# Tuning an antibody Fv against a bacterial proteic killer suppression protein

Target sequence: MGCMIQSFRCKSTQAMFEGECPQRFSAIQAVAERKLAQLEAAQTLDFLRSPPGNRLEKLAGDREGQWSIRINAQWRICFTWSDLDPADVEIVDYH

Starting Fv: VH: QVQLVESGGGVVRPGRSLRLSCAASGFTLSDYEMNWVRQAPGKGLEWVAYISNDGSDKYYRDSVKGRFTISRDDSKNTLYLQMNSLRTEDTAVYYCARPNQSTSKSGGSDSYKAVWGLGTTVTVSS VL: DIVMTQSPLSLSVTPGEPASISCRSSQSLVLGDGRHFLDWYLQKPGHSPQLLIYLGSNRASGVPDRFSGSGSGTEYTLKISRVEAEDVGVYYCMQFFTELFTFGQGTKLEIK

This is the structural model for those sequences.
Amino acid sequence: MGCMIQSFRCKSTQAMFEGECPQRFSAIQAVAERKLAQLEAAQTLDFLRSPPGNRLEKLAGDREGQWSIRINAQWRICFTWSDLDPADVEIVDYH
Amino acid sequence: QVQLVESGGGVVRPGRSLRLSCAASGFTLSDYEMNWVRQAPGKGLEWVAYISNDGSDKYYRDSVKGRFTISRDDSKNTLYLQMNSLRTEDTAVYYCARPNQSTSKSGGSDSYKAVWGLGTTVTVSS
Amino acid sequence: DIVMTQSPLSLSVTPGEPASISCRSSQSLVLGDGRHFLDWYLQKPGHSPQLLIYLGSNRASGVPDRFSGSGSGTEYTLKISRVEAEDVGVYYCMQFFTELFTFGQGTKLEIK
């Protein structure tokens, strides 16, 4: 079975994936929706290295065990990856 | 009303530079990712460049990479395309475009619909 | 890059008759909720492109209901139930699944 997002870490991120746009995400709506769709469609982590602007990164420190893809300088989508599936998906303010 | 107006096109020789401007009105540019799209005479639409809403990410089609620079000045609500080392194949009408953002299930806003400018013509010839 | 392939590239239609334009993508453009990262544009002679259909099937503001979009995964169709003289122009599909947007080649629609 191809990858599917298994869970969201917060309701705001889930709302964005489901076609609702929480006000705090309004300026990144189009990018966030595209990146979430890419995450849903990804069959491997390497799929997410394209486009290169995703800047797929394995996180460290307080987020060890997570990966991220970039929305812009402020926002990232963080997630865990196990058993070919993304989980605990969250749009995160990185600064 | 929501509007995009391009300017700065003209006739230039190969190897020269031009700077295109795109003035936005009726919406706040810093809320949107923006694009340049071009159309050579008698040809189809061709994406040229992308810039994120905060200007931190920029992408270019391969044929213009290293020669063109997309930028924004949100205090002037204006998008730019700096075109260096122009070639005859860069001859086209250039449009700035705000792409369609997805309409949410809670009822999309007109602010999320695609907007295109009127275009500005660039002719590169000897 | 995601390649978008349109067919036919040219279409000549008697007024009042239906028209159908297809667009194939080199990879799936679908969201999990069934929405598709594909727009249709119409470029009328002498004008800039105008959004016609967004997210695969939604009509843009002011677009008559004789226009409809459909599709799944990699195959998308624009239909005009009854072609009118004002529908003349070039139709483009465009994917925005990534920031590297790409267009189909265009389909020129003419009236017989």
């Amino acid at each position: 079975m191809g990858c599917m997002i298994q869970s969201f870490r917060c309701k705001s991120t889930q709302a964005m994936f489901e076609g609702e746009c929480p006000q705090r995400f309004s300026a990144i709506q189009a990018v966030a929706e595209r990146k979430l769709a890419q995450l849903e469609a990804a069959q491997t982590l390497d799929f997410l290295r394209s486009p290169p602007g995703n800047r797929l990164e394995k996180l460290a420190g307080d987020r060890e065990g997570q990966w991220s893809i970039r929305i812009n300088a402020q926002w990232r989508i963080c997630f865990t990856w196990s058993d070919l599936d993304p989980a605990d998906v969250e749009i995160v303010d990185y600064h | 009303q929501v509007q995009l107006v391009e300017s700065g096109g003209g006739v230039v020789r190969p190897g020269r530079s031009l700077r295109l401007s795109c003035a936005a009105s009726g919406f706040t540019l810093s809320d949107y990712e923006m694009n340049w799209v071009r159309q050579a005479p008698g040809k189809g639409l061709e994406w040229v460049a992308y810039i994120s809403n905060d200007g931190s990410d920029k992408y270019y089609r391969d044929s213009v990479k290293g020669r063109f620079t997309i930028s924004r000045d949100d205090s002037k609500n204006t998008l730019y395309l700096q075109m260096n080392s122009l070639r005859t194949e860069d001859t086209a009408v250039y449009y700035c475009a705000r792409p369609n953002q997805s309409t949410s299930k809670s009822g999309g806003s007109d602010s999320y619909k695609a907007v295109w400018g009127l275009g500005t013509t660039v002719t590169v010839s000897s | 890059d995601i390649v978008m392939t349109q067919s036919p590239l040219s279409l000549s239609v008697t007024p009042g008759e239906p028209a159908s334009i297809s667009c194939r993508s080199s990879q799936s453009l679908v969201l999990g909720d069934g929405r598709h990262f594909l727009d249709w544009y119409l470029q009328k002679p002498g004008h800039s492109p105008q959004l016609l259909i967004y997210l695969g099937s939604n009509r843009a503001s002011g677009v008559p209901d004789r226009f409809s979009g459909s599709g799944s995964g990699t195959e998308y169709t624009l239909k005009i139930s009854r072609v009118e003289a004002e529908d003349v122009g070039v139709y483009y599909c465009m994917q925005f699944f990534t920031e590297l947007f790409t267009f189909g080649q265009g389909t020129k629609l003419e009236i017989k």

The site on the proteic killer suppression protein centres on a helical stretch from Gln29 to Ala41, where charged Glu33, Arg34 and Lys35 lie close to the small Ala37. Around it are Phe17 to Gly19, Pro51 to Gly53, and a patch at Arg70 and Asn72.

Antibody residues carry HC (heavy chain) or LC (light chain), and unprefixed residues belong to the target. Numbering is sequential along each chain and follows no antibody scheme. All structures and binding effects are computed rather than measured, and may be mistaken. Each trial starts from the best design so far, and only improvements are carried forward.

## Trial 1

HC Tyr59Asp replaces a CDR-H2 ring resting on Gly53, and LC Phe96Leu a CDR-L3 ring that grazes Arg34. Introduced into the binder, the pair gives a predicted affinity that is about the same. HC Asp59 only brushes Pro52 and Gly53, while LC Arg35 gains a salt bridge to Glu33. Neither ring seems essential in this design.

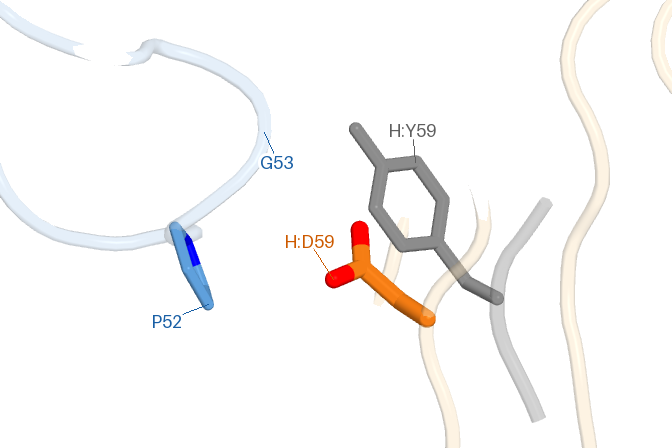
HC Tyr59Asp, with the old side chain gray, the new one orange, and target Pro52 and Gly53 blue. Here and below, any dashes link polar atoms that lie close in one sampled model; the discussion ignores those that don't recur across predictions.

## Trial 2

HC Lys105His alters a CDR-H3 residue skimming Glu18 and Glu20, and LC Gly32Met a CDR-L1 residue skimming Phe17 and Glu40. When both are introduced, modelled binding is essentially unchanged. LC Met32 settles against Met4 and Glu40, while HC His105 makes no lasting contact. The extra packing brings no evident net gain.

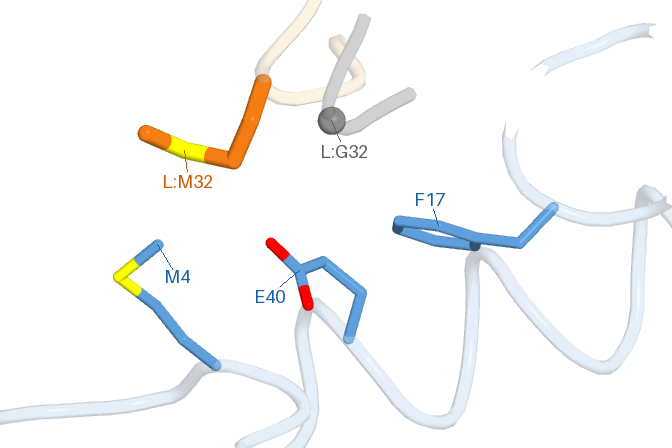
LC Gly32Met with target Met4, Phe17 and Glu40.

## Trial 3

HC Glu33Trp and HC Tyr59Leu accompany LC Arg35Met and LC Phe37Asn. HC Glu33 in CDR-H1 forms a salt bridge with Arg34, and LC Phe37 in CDR-L1 covers Glu33, Arg34 and Ala37. The variant is predicted to bind far less tightly than the best design so far. It cannot be placed reliably, but removing both a charge pair and an aromatic cover from Arg34 is a plausible cause.

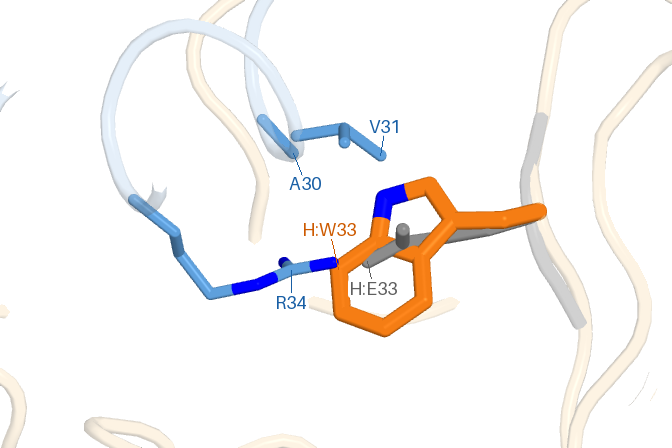
HC Glu33Trp, overlaid on the earlier pose, with target Ala30, Val31 and Arg34.

## Trial 4

HC Glu33Arg reverses the charge facing Arg34, and HC Tyr50His changes a CDR-H2 ring lightly touching Val31 and Arg34. The computed outcome is a destabilized complex. Its geometry is uncertain, though repulsion between the two arginines could explain the loss.

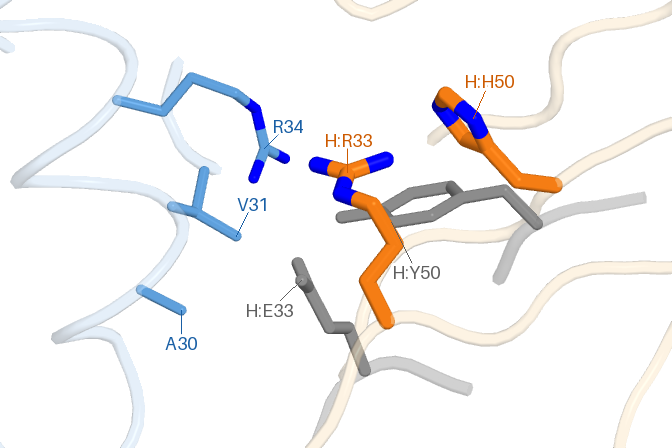
HC Glu33Arg and HC Tyr50His with target Ala30, Val31 and Arg34.

## Trial 5

HC Asp54Thr changes a CDR-H2 residue that lies against Asn72 and hydrogen-bonds to the Ala73 backbone, while LC Phe37His changes the ring over the helix. Together they give a predicted affinity that is severely compromised. No dependable structure emerges. Histidine may be too polar beside Ala37, but the two effects cannot be separated.

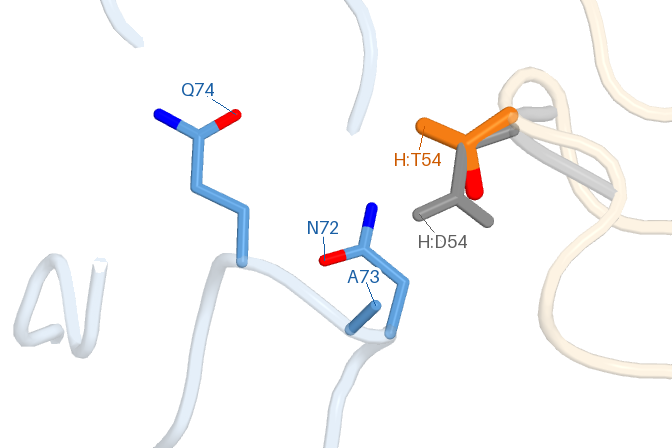
HC Asp54Thr, overlaid on the earlier pose, with target Asn72, Ala73 and Gln74.

## Trial 6

LC Phe37Tyr and LC Phe97Leu alter two rings that meet Ala37, the second also touching Gln38 from CDR-L3. When they are introduced, predicted binding is greatly weakened. The new contacts are unresolved. A close fit around Ala37 may not accept an added hydroxyl, a lost ring, or both.

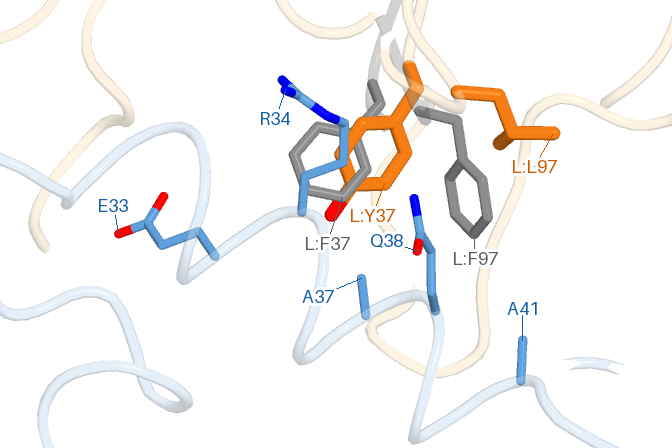
LC Phe97Leu and LC Phe37Tyr with target Glu33, Arg34, Ala37, Gln38 and Ala41.

## Trial 7

This trial combines HC Gly108Thr, HC Ser111Glu, LC Asp33Thr and LC Gly56Ala. Only LC Asp33 reaches the target, grazing Phe17 to Gly19. The variant is expected to bind about as tightly as the best design so far, still the starting Fv. None of the new residues holds a contact, which probably explains the tolerance.

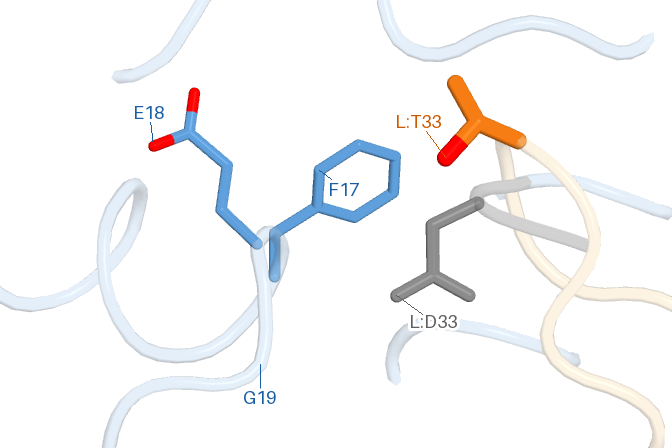
LC Asp33Thr with target Phe17, Glu18 and Gly19.

## Trial 8

HC Asp54Gln lengthens and neutralizes the side chain at Asn72 and Ala73, and LC Leu100Glu replaces the CDR-L3 leucine on Pro51. The modelled outcome is a less stable complex, with no trustworthy arrangement to inspect. One possible cost is placing a carboxylate against a nonpolar proline ring.

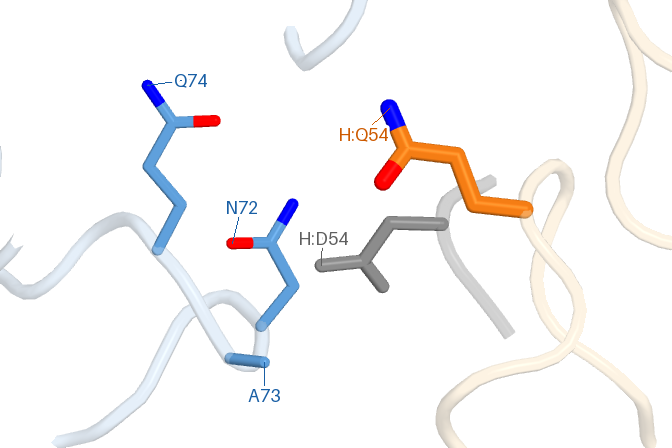
HC Asp54Gln with target Asn72, Ala73 and Gln74.

## Trial 9

HC Pro99Leu, HC Thr103Val and HC Ser106Gly in CDR-H3 join LC Gly34Asn in CDR-L1. None of the old residues touches the target consistently. The set gives a predicted affinity that is greatly improved, and this becomes the best design so far.

HC Val103 now presses against Glu33 and hydrogen-bonds to it through its own backbone. HC Tyr59 gains packing with Pro51 and Pro52 and a hydrogen bond to the Gly53 backbone, while CDR-H2 loosens at Asn72 and Ala73. The other three new residues make no steady contact. Removing a proline and adding a glycine may let CDR-H3 reshape, but no single mutation can take the credit.

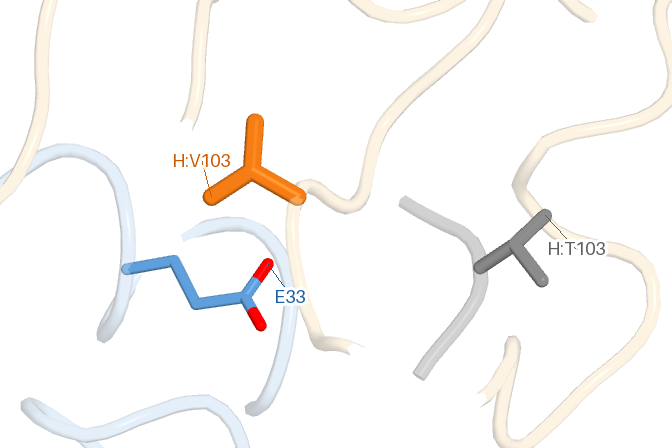
HC Thr103Val with target Glu33, the old binder overlaid on the new pose.

## Trial 10

HC Asp54Thr and HC Gln101Val change marginal contacts, while LC Phe37Val and LC Phe101Asp (CDR-L3) replace two rings lying against Arg34. When they enter the best design so far, computed binding is sharply weakened. Both LC positions lose their hold on the target, and HC Tyr59 loses its proline packing. Uncovering Arg34 is a likely cause.

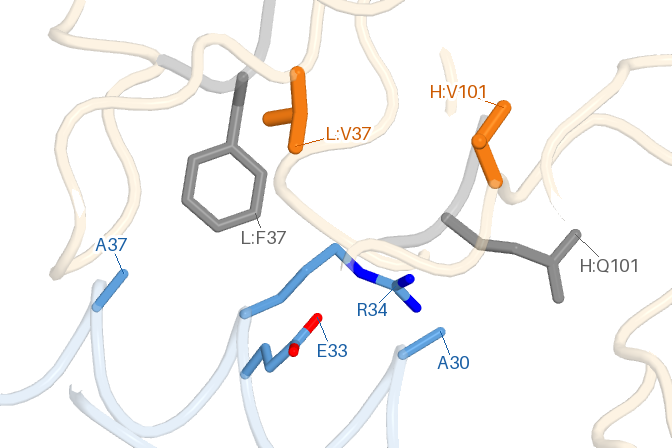
LC Phe37Val and HC Gln101Val with target Ala30, Glu33, Arg34 and Ala37.

## Trial 11

HC Glu33Lys and LC Phe101Asp change partners of Arg34, HC Tyr59Asn the ring on Pro51 and Pro52, and HC Val103Tyr the residue on Glu33. The variant is predicted to bind far less tightly. Its placement is unclear, although a positive charge facing Arg34 is again a reasonable suspect.

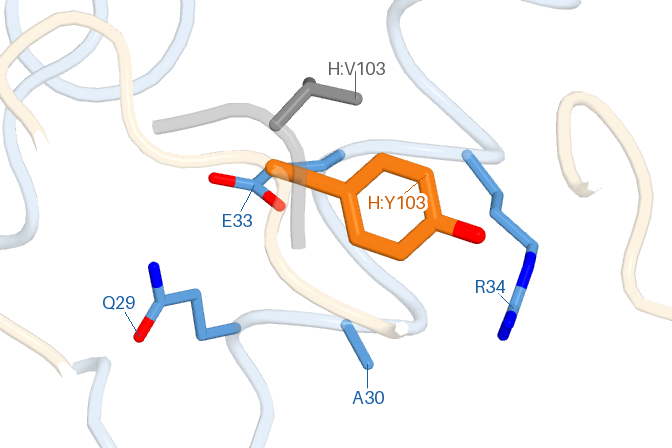
HC Val103Tyr, overlaid on the earlier pose, with target Gln29, Ala30, Glu33 and Arg34.

## Trial 12

LC Leu31Thr shortens a CDR-L1 side chain nestled against Phe17, Leu36 and Ala37, and LC Thr98Ser trims one that brushes Arg34 and Gln38. The predicted outcome is a destabilized complex. LC Thr31 keeps only the Ala37 packing, suggesting that threonine is too small or polar for this hydrophobic patch.

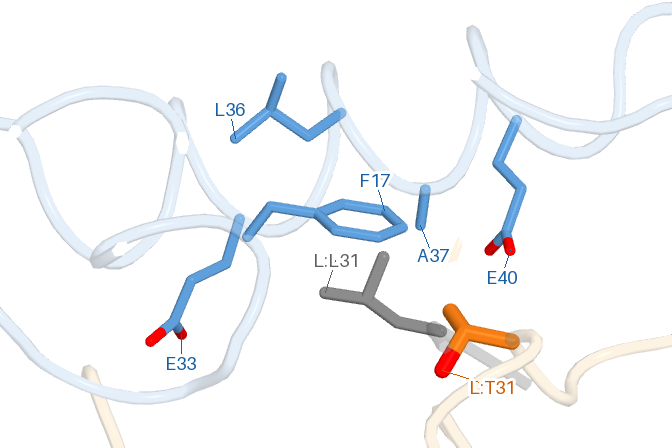
LC Leu31Thr with target Phe17, Glu33, Leu36, Ala37 and Glu40.

## Trial 13

LC Phe37Tyr and LC Phe101Ile make conservative changes to the two rings against Arg34. They give a modelled affinity that is severely compromised. LC Tyr37 keeps Arg34 and Ala37 but loses Glu33, LC Ile101 makes no stable contact, and the LC Phe96 backbone loses its hydrogen bond to Arg34. Shape seems to matter here as well as hydrophobicity.

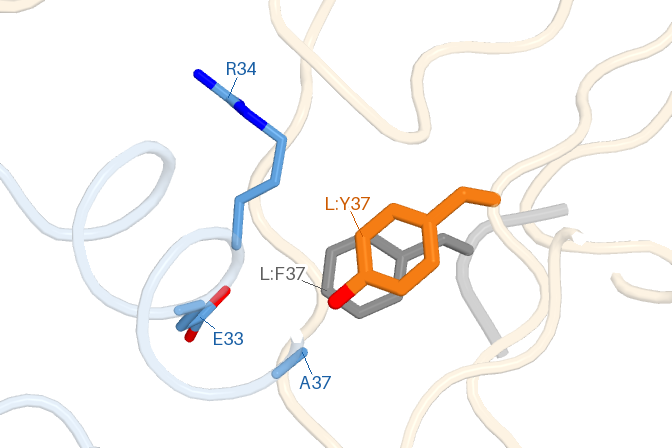
LC Phe37Tyr with target Glu33, Arg34 and Ala37.

## Trial 14

HC Asp57Gly, HC Lys105Ser, LC Arg35Ser and LC Thr98Ala all shorten side chains. HC Asp57 forms a salt bridge with Arg70, while HC Lys105 and LC Arg35 hold Phe17 to Gly19 by packing and hydrogen bonds. When the four are introduced, expected binding is greatly weakened. No clear binding mode appears, perhaps because two edges of the site loosen at once.

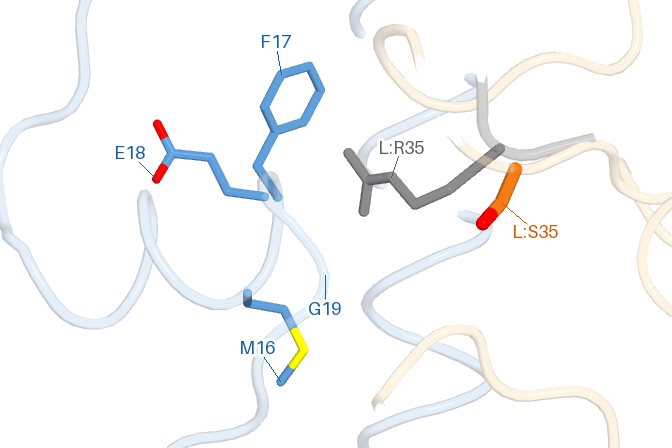
LC Arg35Ser with target Met16, Phe17, Glu18 and Gly19.

## Trial 15

HC Asn100Trp, HC Ser102Tyr and HC Ser104Asn enlarge CDR-H3 residues, and LC Phe101Glu replaces a ring on Arg34. Both serines hydrogen-bond to Gln29. The variant is computed to bind far less tightly, and its contacts cannot be assigned. Crowding at the helix and loss of the ring could each contribute.

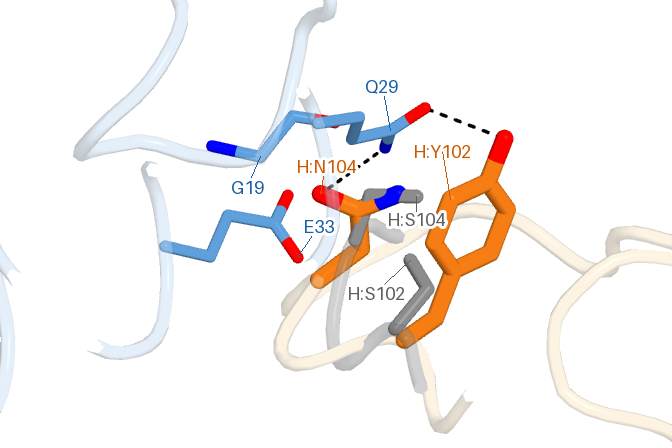
HC Ser102Tyr and HC Ser104Asn with target Gly19, Gln29 and Glu33.

## Trial 16

HC Gly107Ile changes a CDR-H3 position with no regular contact, and LC Leu31Ile shifts the branch point of the side chain on Phe17, Leu36 and Ala37. The predicted outcome is a stabilized complex, so both are carried forward.

LC Ile31 keeps the same partners and HC Ile107 stays off the target, so their contacts do not explain the gain. Elsewhere, HC Tyr59 adds packing with Gly53 and LC Leu100 with Pro51, possibly reflecting a small shift in fit.

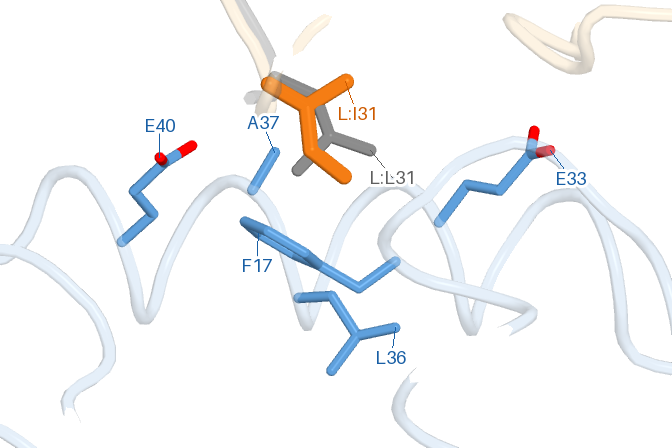
LC Leu31Ile with target Phe17, Glu33, Leu36, Ala37 and Glu40.

## Trial 17

HC Asn53Phe, HC Tyr59Gln and HC Ser102Asn replace hydrogen-bond partners of the Ala27 backbone, the Gly53 backbone, and Gln29 and Glu33, respectively. LC Ile31Phe enlarges the residue on the hydrophobic patch. Together they give a predicted affinity that is compromised.

LC Phe31 keeps its patch and HC Phe53 finds Ile28, but HC Gln59 and HC Asn102 merely graze the target. The Arg70 salt bridge and the grip of HC Val103 on Glu33 also disappear, and these losses probably outweigh the added packing.

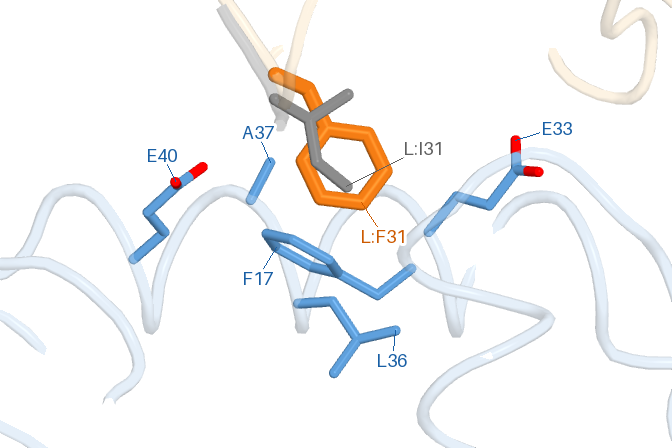
LC Ile31Phe with target Phe17, Glu33, Leu36, Ala37 and Glu40.

## Trial 18

HC Glu33Gln neutralizes the partner of Arg34, and HC Tyr59Met replaces the ring on Pro51 to Gly53. HC Ser102Tyr changes a hydrogen-bond partner of Gln29 and Glu33, and LC Gly32Leu one of Glu40. When these are introduced, modelled binding is much weakened.

HC Gln33 offers Arg34 only a hydrogen bond, and HC Met59 retains only Pro52. HC Tyr102 and LC Leu32 trade their hydrogen bonds for packing with Gln29 and Phe17, apparently a poor exchange.

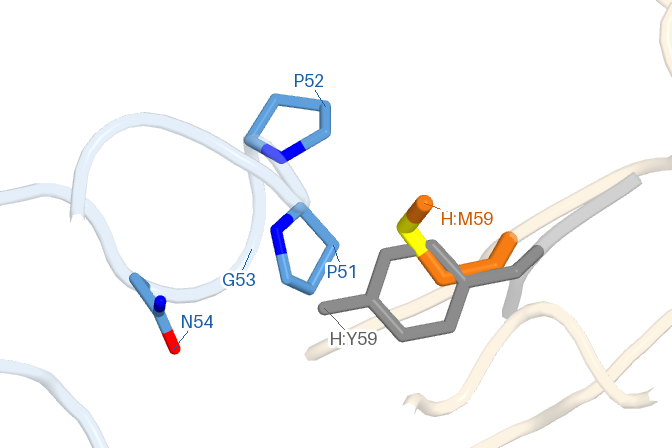
HC Tyr59Met with target Pro51, Pro52, Gly53 and Asn54.

## The resulting design

The best design overall comes from trial 16 and is predicted to bind far better than the start, with moderate confidence in its modelled interface. It carries HC Pro99Leu, HC Thr103Val, HC Ser106Gly, HC Gly107Ile, LC Leu31Ile and LC Gly34Asn.

Final Fv: VH: QVQLVESGGGVVRPGRSLRLSCAASGFTLSDYEMNWVRQAPGKGLEWVAYISNDGSDKYYRDSVKGRFTISRDDSKNTLYLQMNSLRTEDTAVYYCARLNQSVSKGIGSDSYKAVWGLGTTVTVSS VL: DIVMTQSPLSLSVTPGEPASISCRSSQSLVIGDNRHFLDWYLQKPGHSPQLLIYLGSNRASGVPDRFSGSGSGTEYTLKISRVEAEDVGVYYCMQFFTELFTFGQGTKLEIK

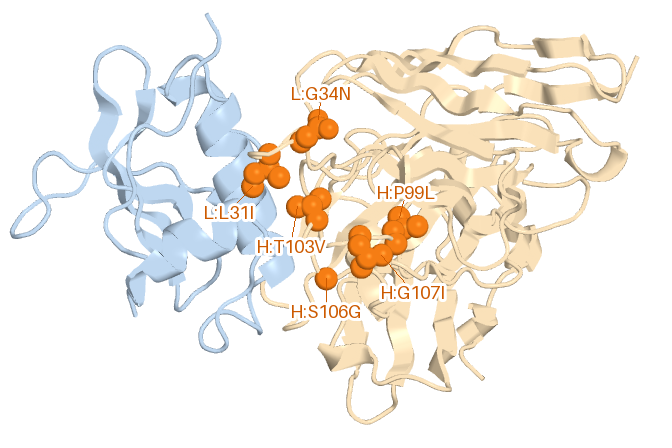
The whole final complex, with the target pale blue, the binder pale orange, and side chains that differ from the start as orange spheres.

## What this target wants

Every trial changes several residues, so preferences at single positions are inferences. The predictions most consistently favor surrounding Arg34 with an acid, HC Glu33, and two aromatic rings, LC Phe37 and LC Phe101. Arginine suits both, having a positive charge and a flat group on a long nonpolar stem. Every variant altering one of these positions fares worse.

Nearby, the predictions favor hydrophobic packing: LC Ile31 on Phe17, Leu36 and Ala37, LC Phe97 on Ala37 and Gln38, and LC Leu100 on Pro51. HC Tyr59 is dispensable at first but seems worth keeping once it spans Pro51 to Gly53. In CDR-H3, they favor compact HC Ser102, HC Val103 and HC Ser104, which bring hydrogen-bonding groups up to Gln29 and Glu33. At the edge, they favor keeping HC Asp57 paired with Arg70.

Loop positions without steady contacts appear the safest to vary. The changes to avoid, on these predictions, are neutralizing or reversing the charge facing Arg34, swapping the rings around it even conservatively, putting polar side chains on the hydrophobic contacts of the light chain, and adding bulk where CDR-H3 meets the helix.